# Side-chain recognition between a nanobody and a VOC domain-containing protein

The target is a VOC domain-containing protein.

Target sequence: MKIPVKRLDHVQICIPFGAEDEARAFYTDLLGFMEIEKPDSLKANGGLWYQVGDIELHIGVEDRDGYNSKSHPAFEVENIDEVRRYLEENGVPTKDEKPIPGVKRFSFRDPFHNRIEFLSKS

Starting nanobody, numbered sequentially along the chain: EVQLVESGGGLVQPGGSLTLSCAASGSISRFYTMAWYRQAPGKKRELVAGIMFRGSPNYMDSVKGRFTISRDNAKNSVYLQMNSLRAEDTAVYYCAARERGEVGLKYWGQGTLVTVSS

The predicted pose of the binder on its target:
Amino acid sequence: MKIPVKRLDHVQICIPFGAEDEARAFYTDLLGFMEIEKPDSLKANGGLWYQVGDIELHIGVEDRDGYNSKSHPAFEVENIDEVRRYLEENGVPTKDEKPIPGVKRFSFRDPFHNRIEFLSKS
Amino acid sequence: EVQLVESGGGLVQPGGSLTLSCAASGSISRFYTMAWYRQAPGKKRELVAGIMFRGSPNYMDSVKGRFTISRDNAKNSVYLQMNSLRAEDTAVYYCAARERGEVGLKYWGQGTLVTVSS
Repeated sequence: MKIPVKRLDHVQICIPFGAEDEARAFYTDLLGFMEIEKPDSLKANGGLWYQVGDIELHIGVEDRDGYNSKSHPAFEVENIDEVRRYLEENGVPTKDEKPIPGVKRFSFRDPFHNRIEFLSKS
Repeated sequence: EVQLVESGGGLVQPGGSLTLSCAASGSISRFYTMAWYRQAPGKKRELVAGIMFRGSPNYMDSVKGRFTISRDNAKNSVYLQMNSLRAEDTAVYYCAARERGEVGLKYWGQGTLVTVSS
């Protein structure tokens, strides 16, 4: 059987317990992502939800120390050179990724070392 | 008002080390992002490293593994440990800071010169 997947609905990345204000300073204030309300049944769990394009980004909380992983979501963005300059002008270091033909891309880390990739397709 | 003041620049041989310091004066518990930038002669100012309030350091590839950024929130200070210095690291180094809820690094120091020369 081939599993009949329709779309990606959401992705979760995690932050340490109690770090929601730092996450908002990054994802809401700096990146301009739209925070959305969590269902009442999940509010006690902490964390944050965002609408990002046509999917949701969920910021979960966990007992986390020394995070270092290559795992990452990737978002397609418009005006990627301007977006990269904006991040660097706001003190967010960016990293070149190996070239893919027809794709501009770079990665960066949030305050909790979650890796995030932005890309643009020609 | 708030002023950022860098120190620790100087002349150093290739392969050497320097520690830069940046201290904020004035009312100060508001800095969320602090960063180091550098400007080499005839070049545009470029980001070197950034650090958020809880001390999550990040680096541009050109300095990763050689430079270490850290901060002391009690002193409102940020530091740049520079090891394995190369001639291309020669630049004026600037400290910069952003408050929470603001876009753009609003506070800048006057810079400190680092010269790497044999």

All structures and binding outcomes here are predictions from a computer model, not measurements.

## CDR2 and its surroundings

The first round makes the binder change Met52Phe, and computed binding goes up sharply. Methionine at this CDR2 position rests against the target's Phe26 and Pro111; phenylalanine keeps both partners and also reaches Asp110. A flat, rigid ring probably fits these aromatic and proline surfaces better than a flexible chain does. Among the shifts elsewhere, binder Thr33 settles against target Gly91. This variant becomes the current lead.

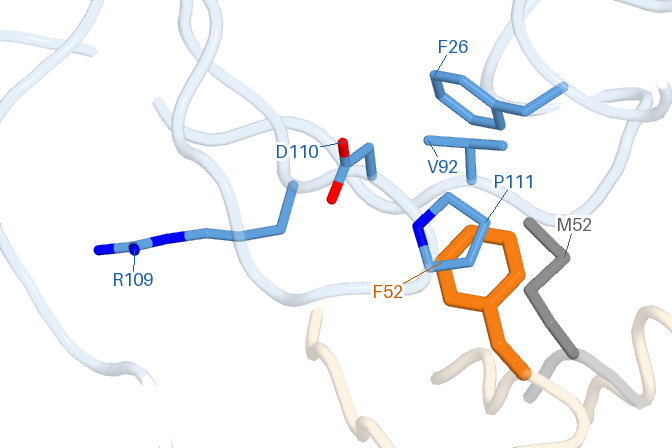
Met52Phe, with the old side chain in gray, the new one in orange, and target residues including Phe26, Asp110 and Pro111 in blue. Only one of the repeated predictions is pictured each time, with dashes for its possible hydrogen bonds; the text goes by what most predictions agree on, which may be fewer bonds.

Asn58Val, also in CDR2, gives a poorer predicted binder. Asparagine lies against the target's Pro93 and Arg109, whereas valine retains only Pro93. A polar amide may be a better neighbor for arginine than a short, branched hydrocarbon, and Asn58 stays.

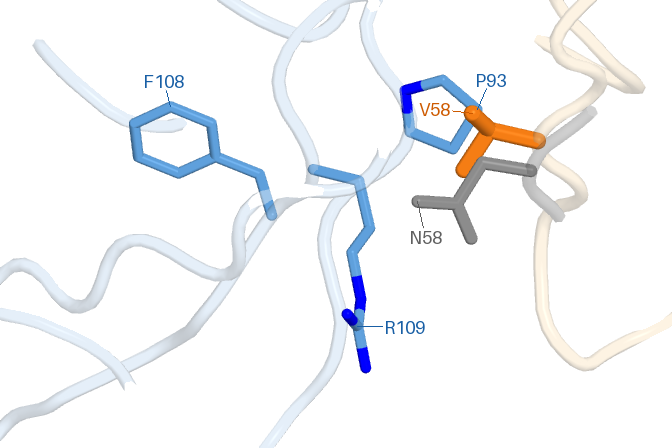
Asn58Val beside target Pro93, Phe108 and Arg109.

Phe52Asn and Pro57Thr together are expected to hurt greatly. In the current lead, Phe52 covers target Phe26, Asp110 and Pro111, while Pro57 only grazes target His113. The variant has no reliable bound arrangement, so its contacts cannot be read. Loss of the aromatic ring is a plausible cause, but the two changes are not separated.

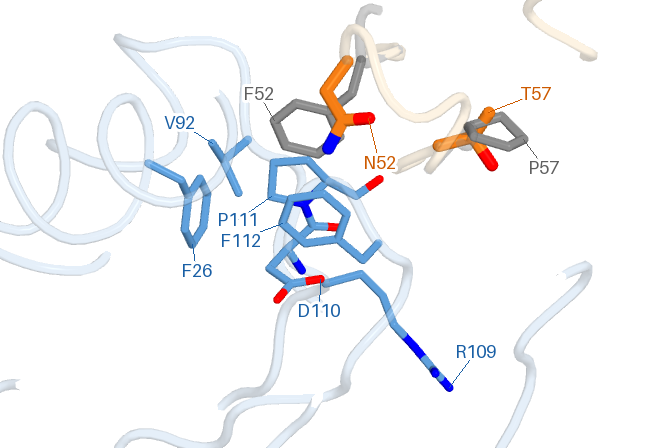
Phe52Asn and Pro57Thr overlaid on the lead's pose, near target Phe26, Pro111 and Phe112.

With Phe52Lys and Pro57Tyr at the same positions, computed binding falls steeply, again without a dependable placement. Lysine would bring a charge to a largely nonpolar patch, and tyrosine would add bulk near target His113. Either could contribute, and neither is kept.

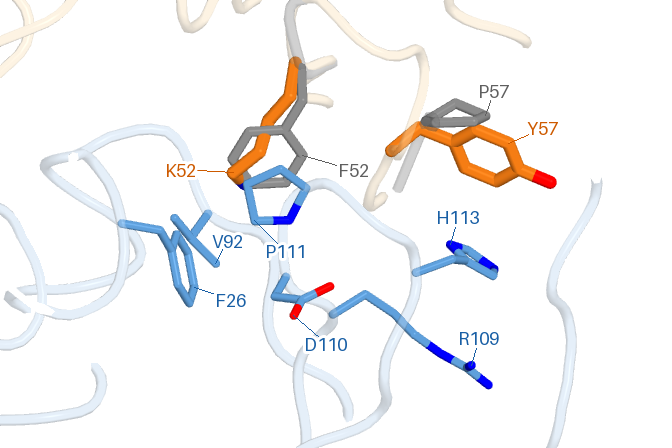
Phe52Lys and Pro57Tyr overlaid on the lead's pose, near target Phe26, Pro111 and His113.

The next round pairs Tyr32His in CDR1 with Ser56His in CDR2, and predicted binding is about the same. Like tyrosine, His32 lies against the target's Glu22 and Ala25, and it adds a hydrogen bond to the Glu22 backbone. Position 56 trades contact with target Pro111 for contact with Phe112. These look like comparable exchanges, although opposing effects could also cancel. The current lead stands.

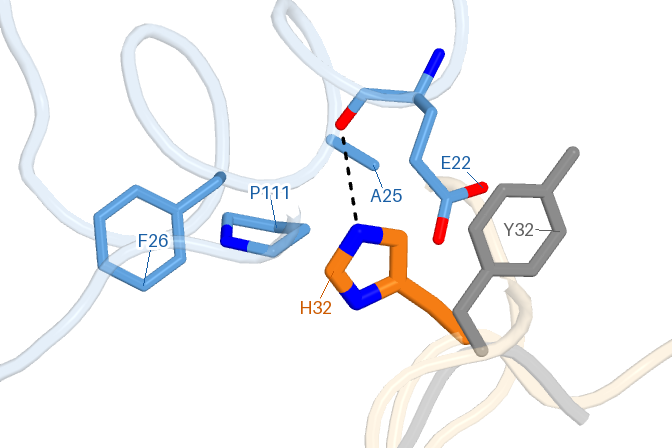
Tyr32His beside target Glu22, Ala25 and Phe26.

## Facing the target's Gly91–Pro93 loop

Gly50Trp, at the start of CDR2, is predicted to bind far worse. The glycine makes only glancing contact with target Gly91 and Pro93, and the tryptophan variant cannot be placed with confidence. Sparse contact need not mean spare room: the absence of a side chain may be what lets this target loop approach.

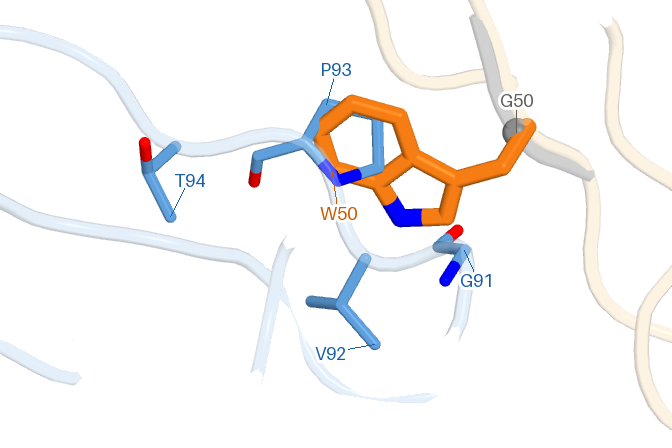
Gly50Trp overlaid on the lead's pose, with target Gly91, Val92, Pro93 and Thr94.

Tyr59Phe leaves computed binding essentially level. This CDR2 tyrosine brushes target Pro93, and phenylalanine brushes both Pro93 and Lys95. The hydroxyl group appears to contribute little, and the change is not carried forward.

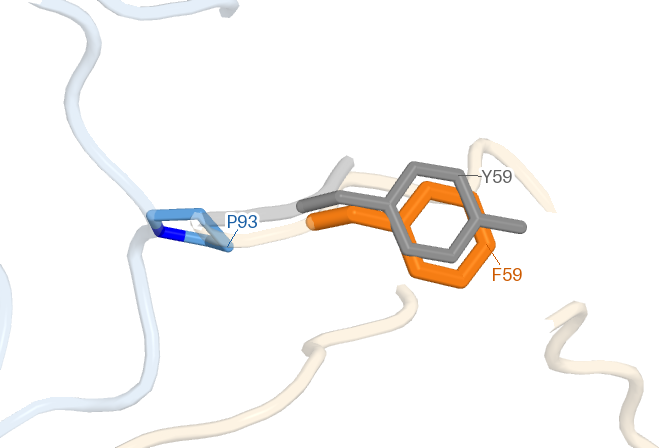
Tyr59Phe beside target Pro93.

Ala35His in CDR1 makes a much poorer predicted binder. Alanine just reaches target Gly91, and no trustworthy complex emerges with histidine. As at binder position 50, a larger side chain may crowd the target loop, so the current lead keeps alanine.

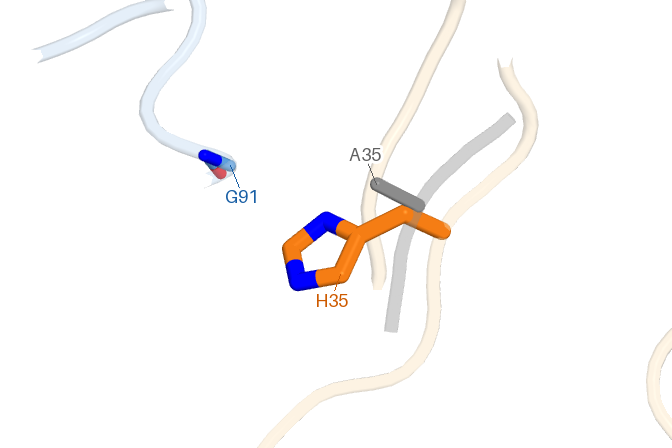
Ala35His beside target Gly91.

## Along the target's Glu22–Leu30 helix

Arg98Glu reverses a charge in CDR3 and is expected to hurt severely. Arginine only skims the target's Ala25 and Leu30, and the glutamate variant has no convincing pose, so direct contacts do not explain the loss. Repulsion from nearby target Asp29 is one possibility. Arg98 remains.

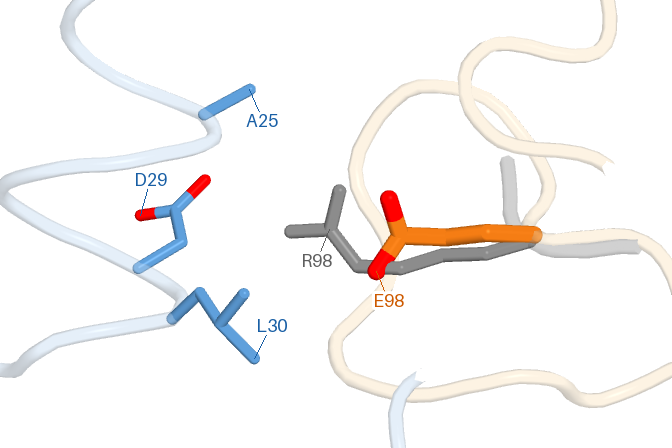
Arg98Glu overlaid on the lead's pose, near target Ala25, Asp29 and Leu30.

With Arg54Gly in CDR2, computed binding goes up. Arginine touches the target's Ala19, Glu22 and Phe112 and forms a salt bridge with Glu22, while glycine barely reaches Glu22. Elsewhere, binder Asp61 gains a salt bridge to target Lys95. The local losses do not account for the gain; perhaps a smaller, more flexible residue lets the binder seat differently. This variant becomes the current lead.

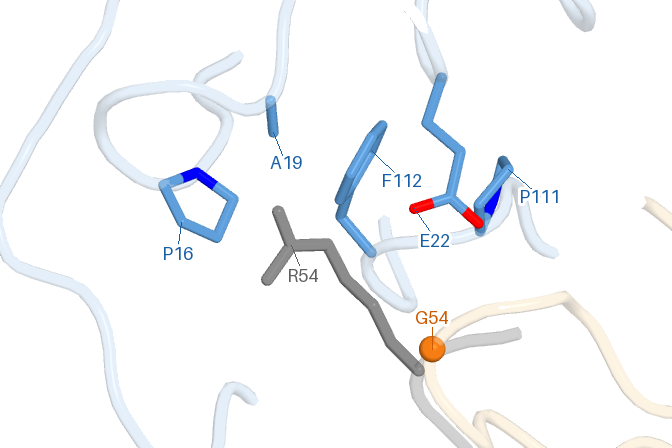
Arg54Gly near target Ala19, Glu22 and Phe112.

## Across the CDR2 and CDR3 contacts

Combining Gly50Asn with Leu105Thr sends computed binding far down. In the current lead, Gly50 sits by target Gly91 and Pro93, and Leu105 in CDR3 leans on target Asn90. The variant yields no reliable complex. Asparagine may crowd the loop, or the shorter threonine may cover Asn90 less well, but this round cannot tell which. Both are set aside.

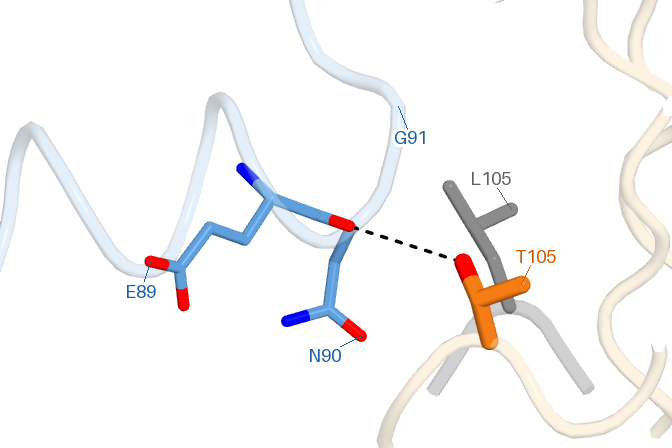
Leu105Thr beside target Glu89, Asn90 and Gly91.

Phe52Met restores the starting residue and is predicted to bind much worse. Phenylalanine in the current lead contacts target Phe26, Val92, Asp110 and Pro111, of which methionine holds only Phe26 and Pro111. Binder Thr33 also loses touch with target Gly91. This mirrors the first round and suggests that the ring's broader coverage matters whether binder position 54 is arginine or glycine. Phe52 stays.

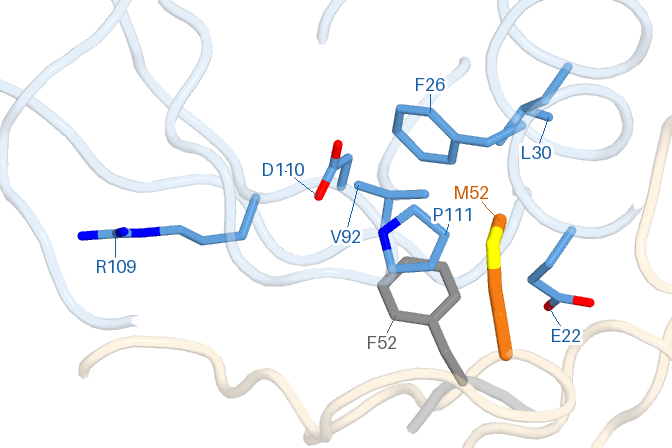
Phe52Met among target Phe26, Val92, Asp110 and Pro111.

Next door in CDR2, Phe53Tyr makes no appreciable difference to predicted binding. Either ring rests on target Glu22. The variant adds a hydrogen bond from its residue 53 backbone to Glu22, and another from binder Ser56 to target His113. Such bonds may do little more than replace those made with water. The current lead is unchanged.

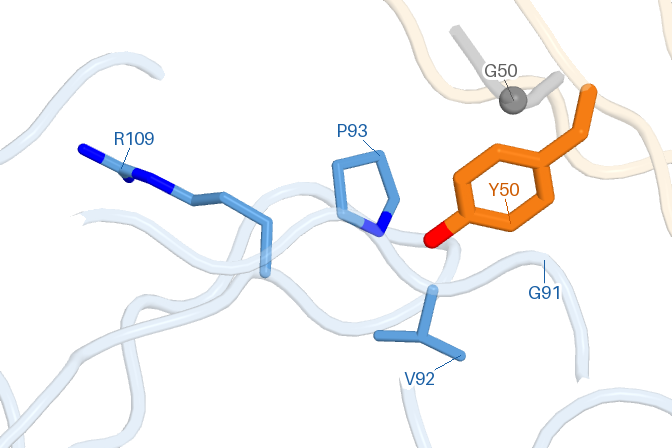
Phe53Tyr beside target Glu22.

Gly50Tyr is a far poorer predicted binder and is not kept. Glycine's light contact with target Gly91 and Pro93 gives way to a complex that cannot be confidently modelled. Tyrosine thus behaves like tryptophan, supporting the inference that there is no room here for a ring.

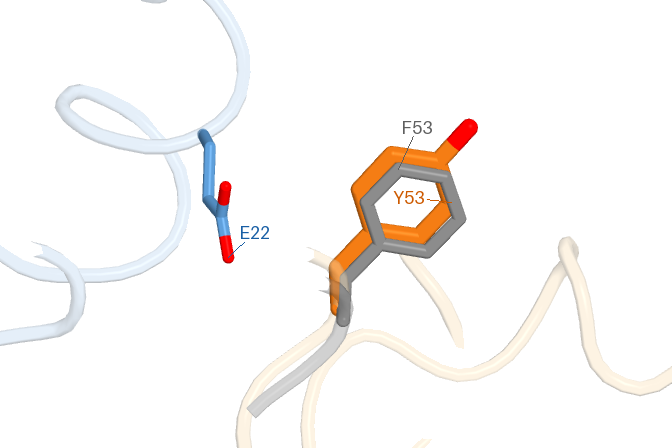
Gly50Tyr near target Gly91, Val92, Pro93 and Arg109.

Gly50Tyr together with Asn58Leu is also expected to hurt greatly relative to the current lead. Leucine would replace the amide beside target Pro93 and Arg109, but no credible pose shows its effect. Because Gly50Tyr alone causes a large predicted loss, the round shows only that leucine does not rescue it.

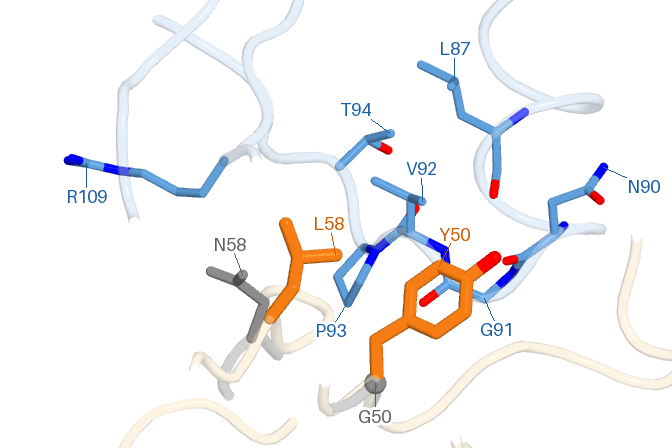
Gly50Tyr and Asn58Leu overlaid on the lead's pose, near target Gly91, Pro93 and Arg109.

Pro57Ala in CDR2 and Leu105Met in CDR3 together give a better predicted binder. Alanine grazes target His113 as proline does, and methionine takes over leucine's contact with target Asn90. The new contacts lie elsewhere: binder Tyr32 hydrogen-bonds to the backbone of target Glu22, binder Met60 meets target Thr94, and binder Arg98 meets target Asn90. Greater flexibility may let the surfaces settle together, though neither change can take the credit alone. Both are carried forward.

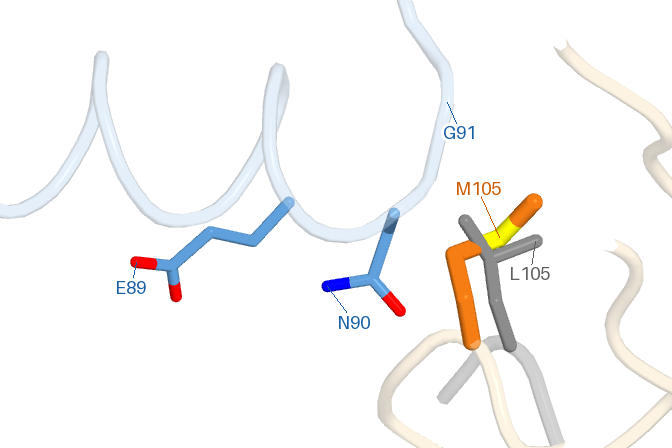
Leu105Met beside target Glu89, Asn90 and Gly91.

## The whole interface

The best design of the series carries Met52Phe, Arg54Gly, Pro57Ala and Leu105Met, and is predicted to bind far better than the starting nanobody.

Final sequence: EVQLVESGGGLVQPGGSLTLSCAASGSISRFYTMAWYRQAPGKKRELVAGIFFGGSANYMDSVKGRFTISRDNAKNSVYLQMNSLRAEDTAVYYCAARERGEVGMKYWGQGTLVTVSS

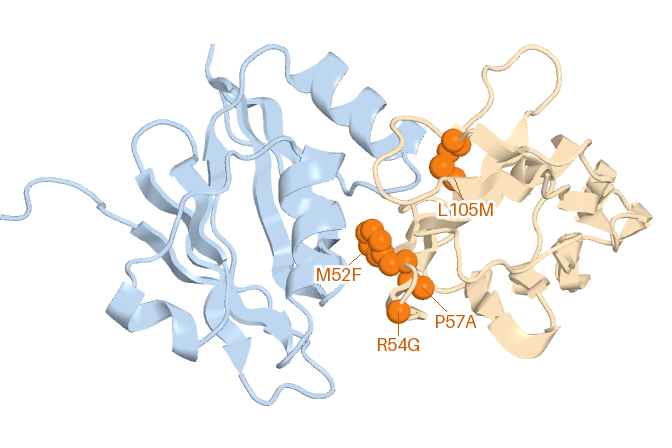
The final complex, with the target in pale blue, the binder in pale orange, and side chains that differ from the start as orange spheres.

The predictions favor, most clearly, phenylalanine at binder position 52 against the target's Phe26 and Pro111. They also favor glycine over arginine at 54, asparagine over valine at 58, and Ala57 paired with Met105, whose long nonpolar chain lies on target Asn90.

The binder's framework also carries part of the modelled interface, although no round varies it. Tyr37 hydrogen-bonds to the target backbone at Glu88, Glu89 and Gly91, the nonpolar Leu47 and Met60 cover target Pro93, and Asp61 pairs with target Lys95.

Exchanging similar rings at binder positions 53 and 59 offers no computed advantage. The predictions argue against enlarging Gly50 or Ala35, putting an acidic residue in place of Arg98, and giving up the ring at 52. They favor a binder that covers the target's nonpolar patch with an aromatic side chain and stays small where the target's Gly91–Pro93 loop comes close.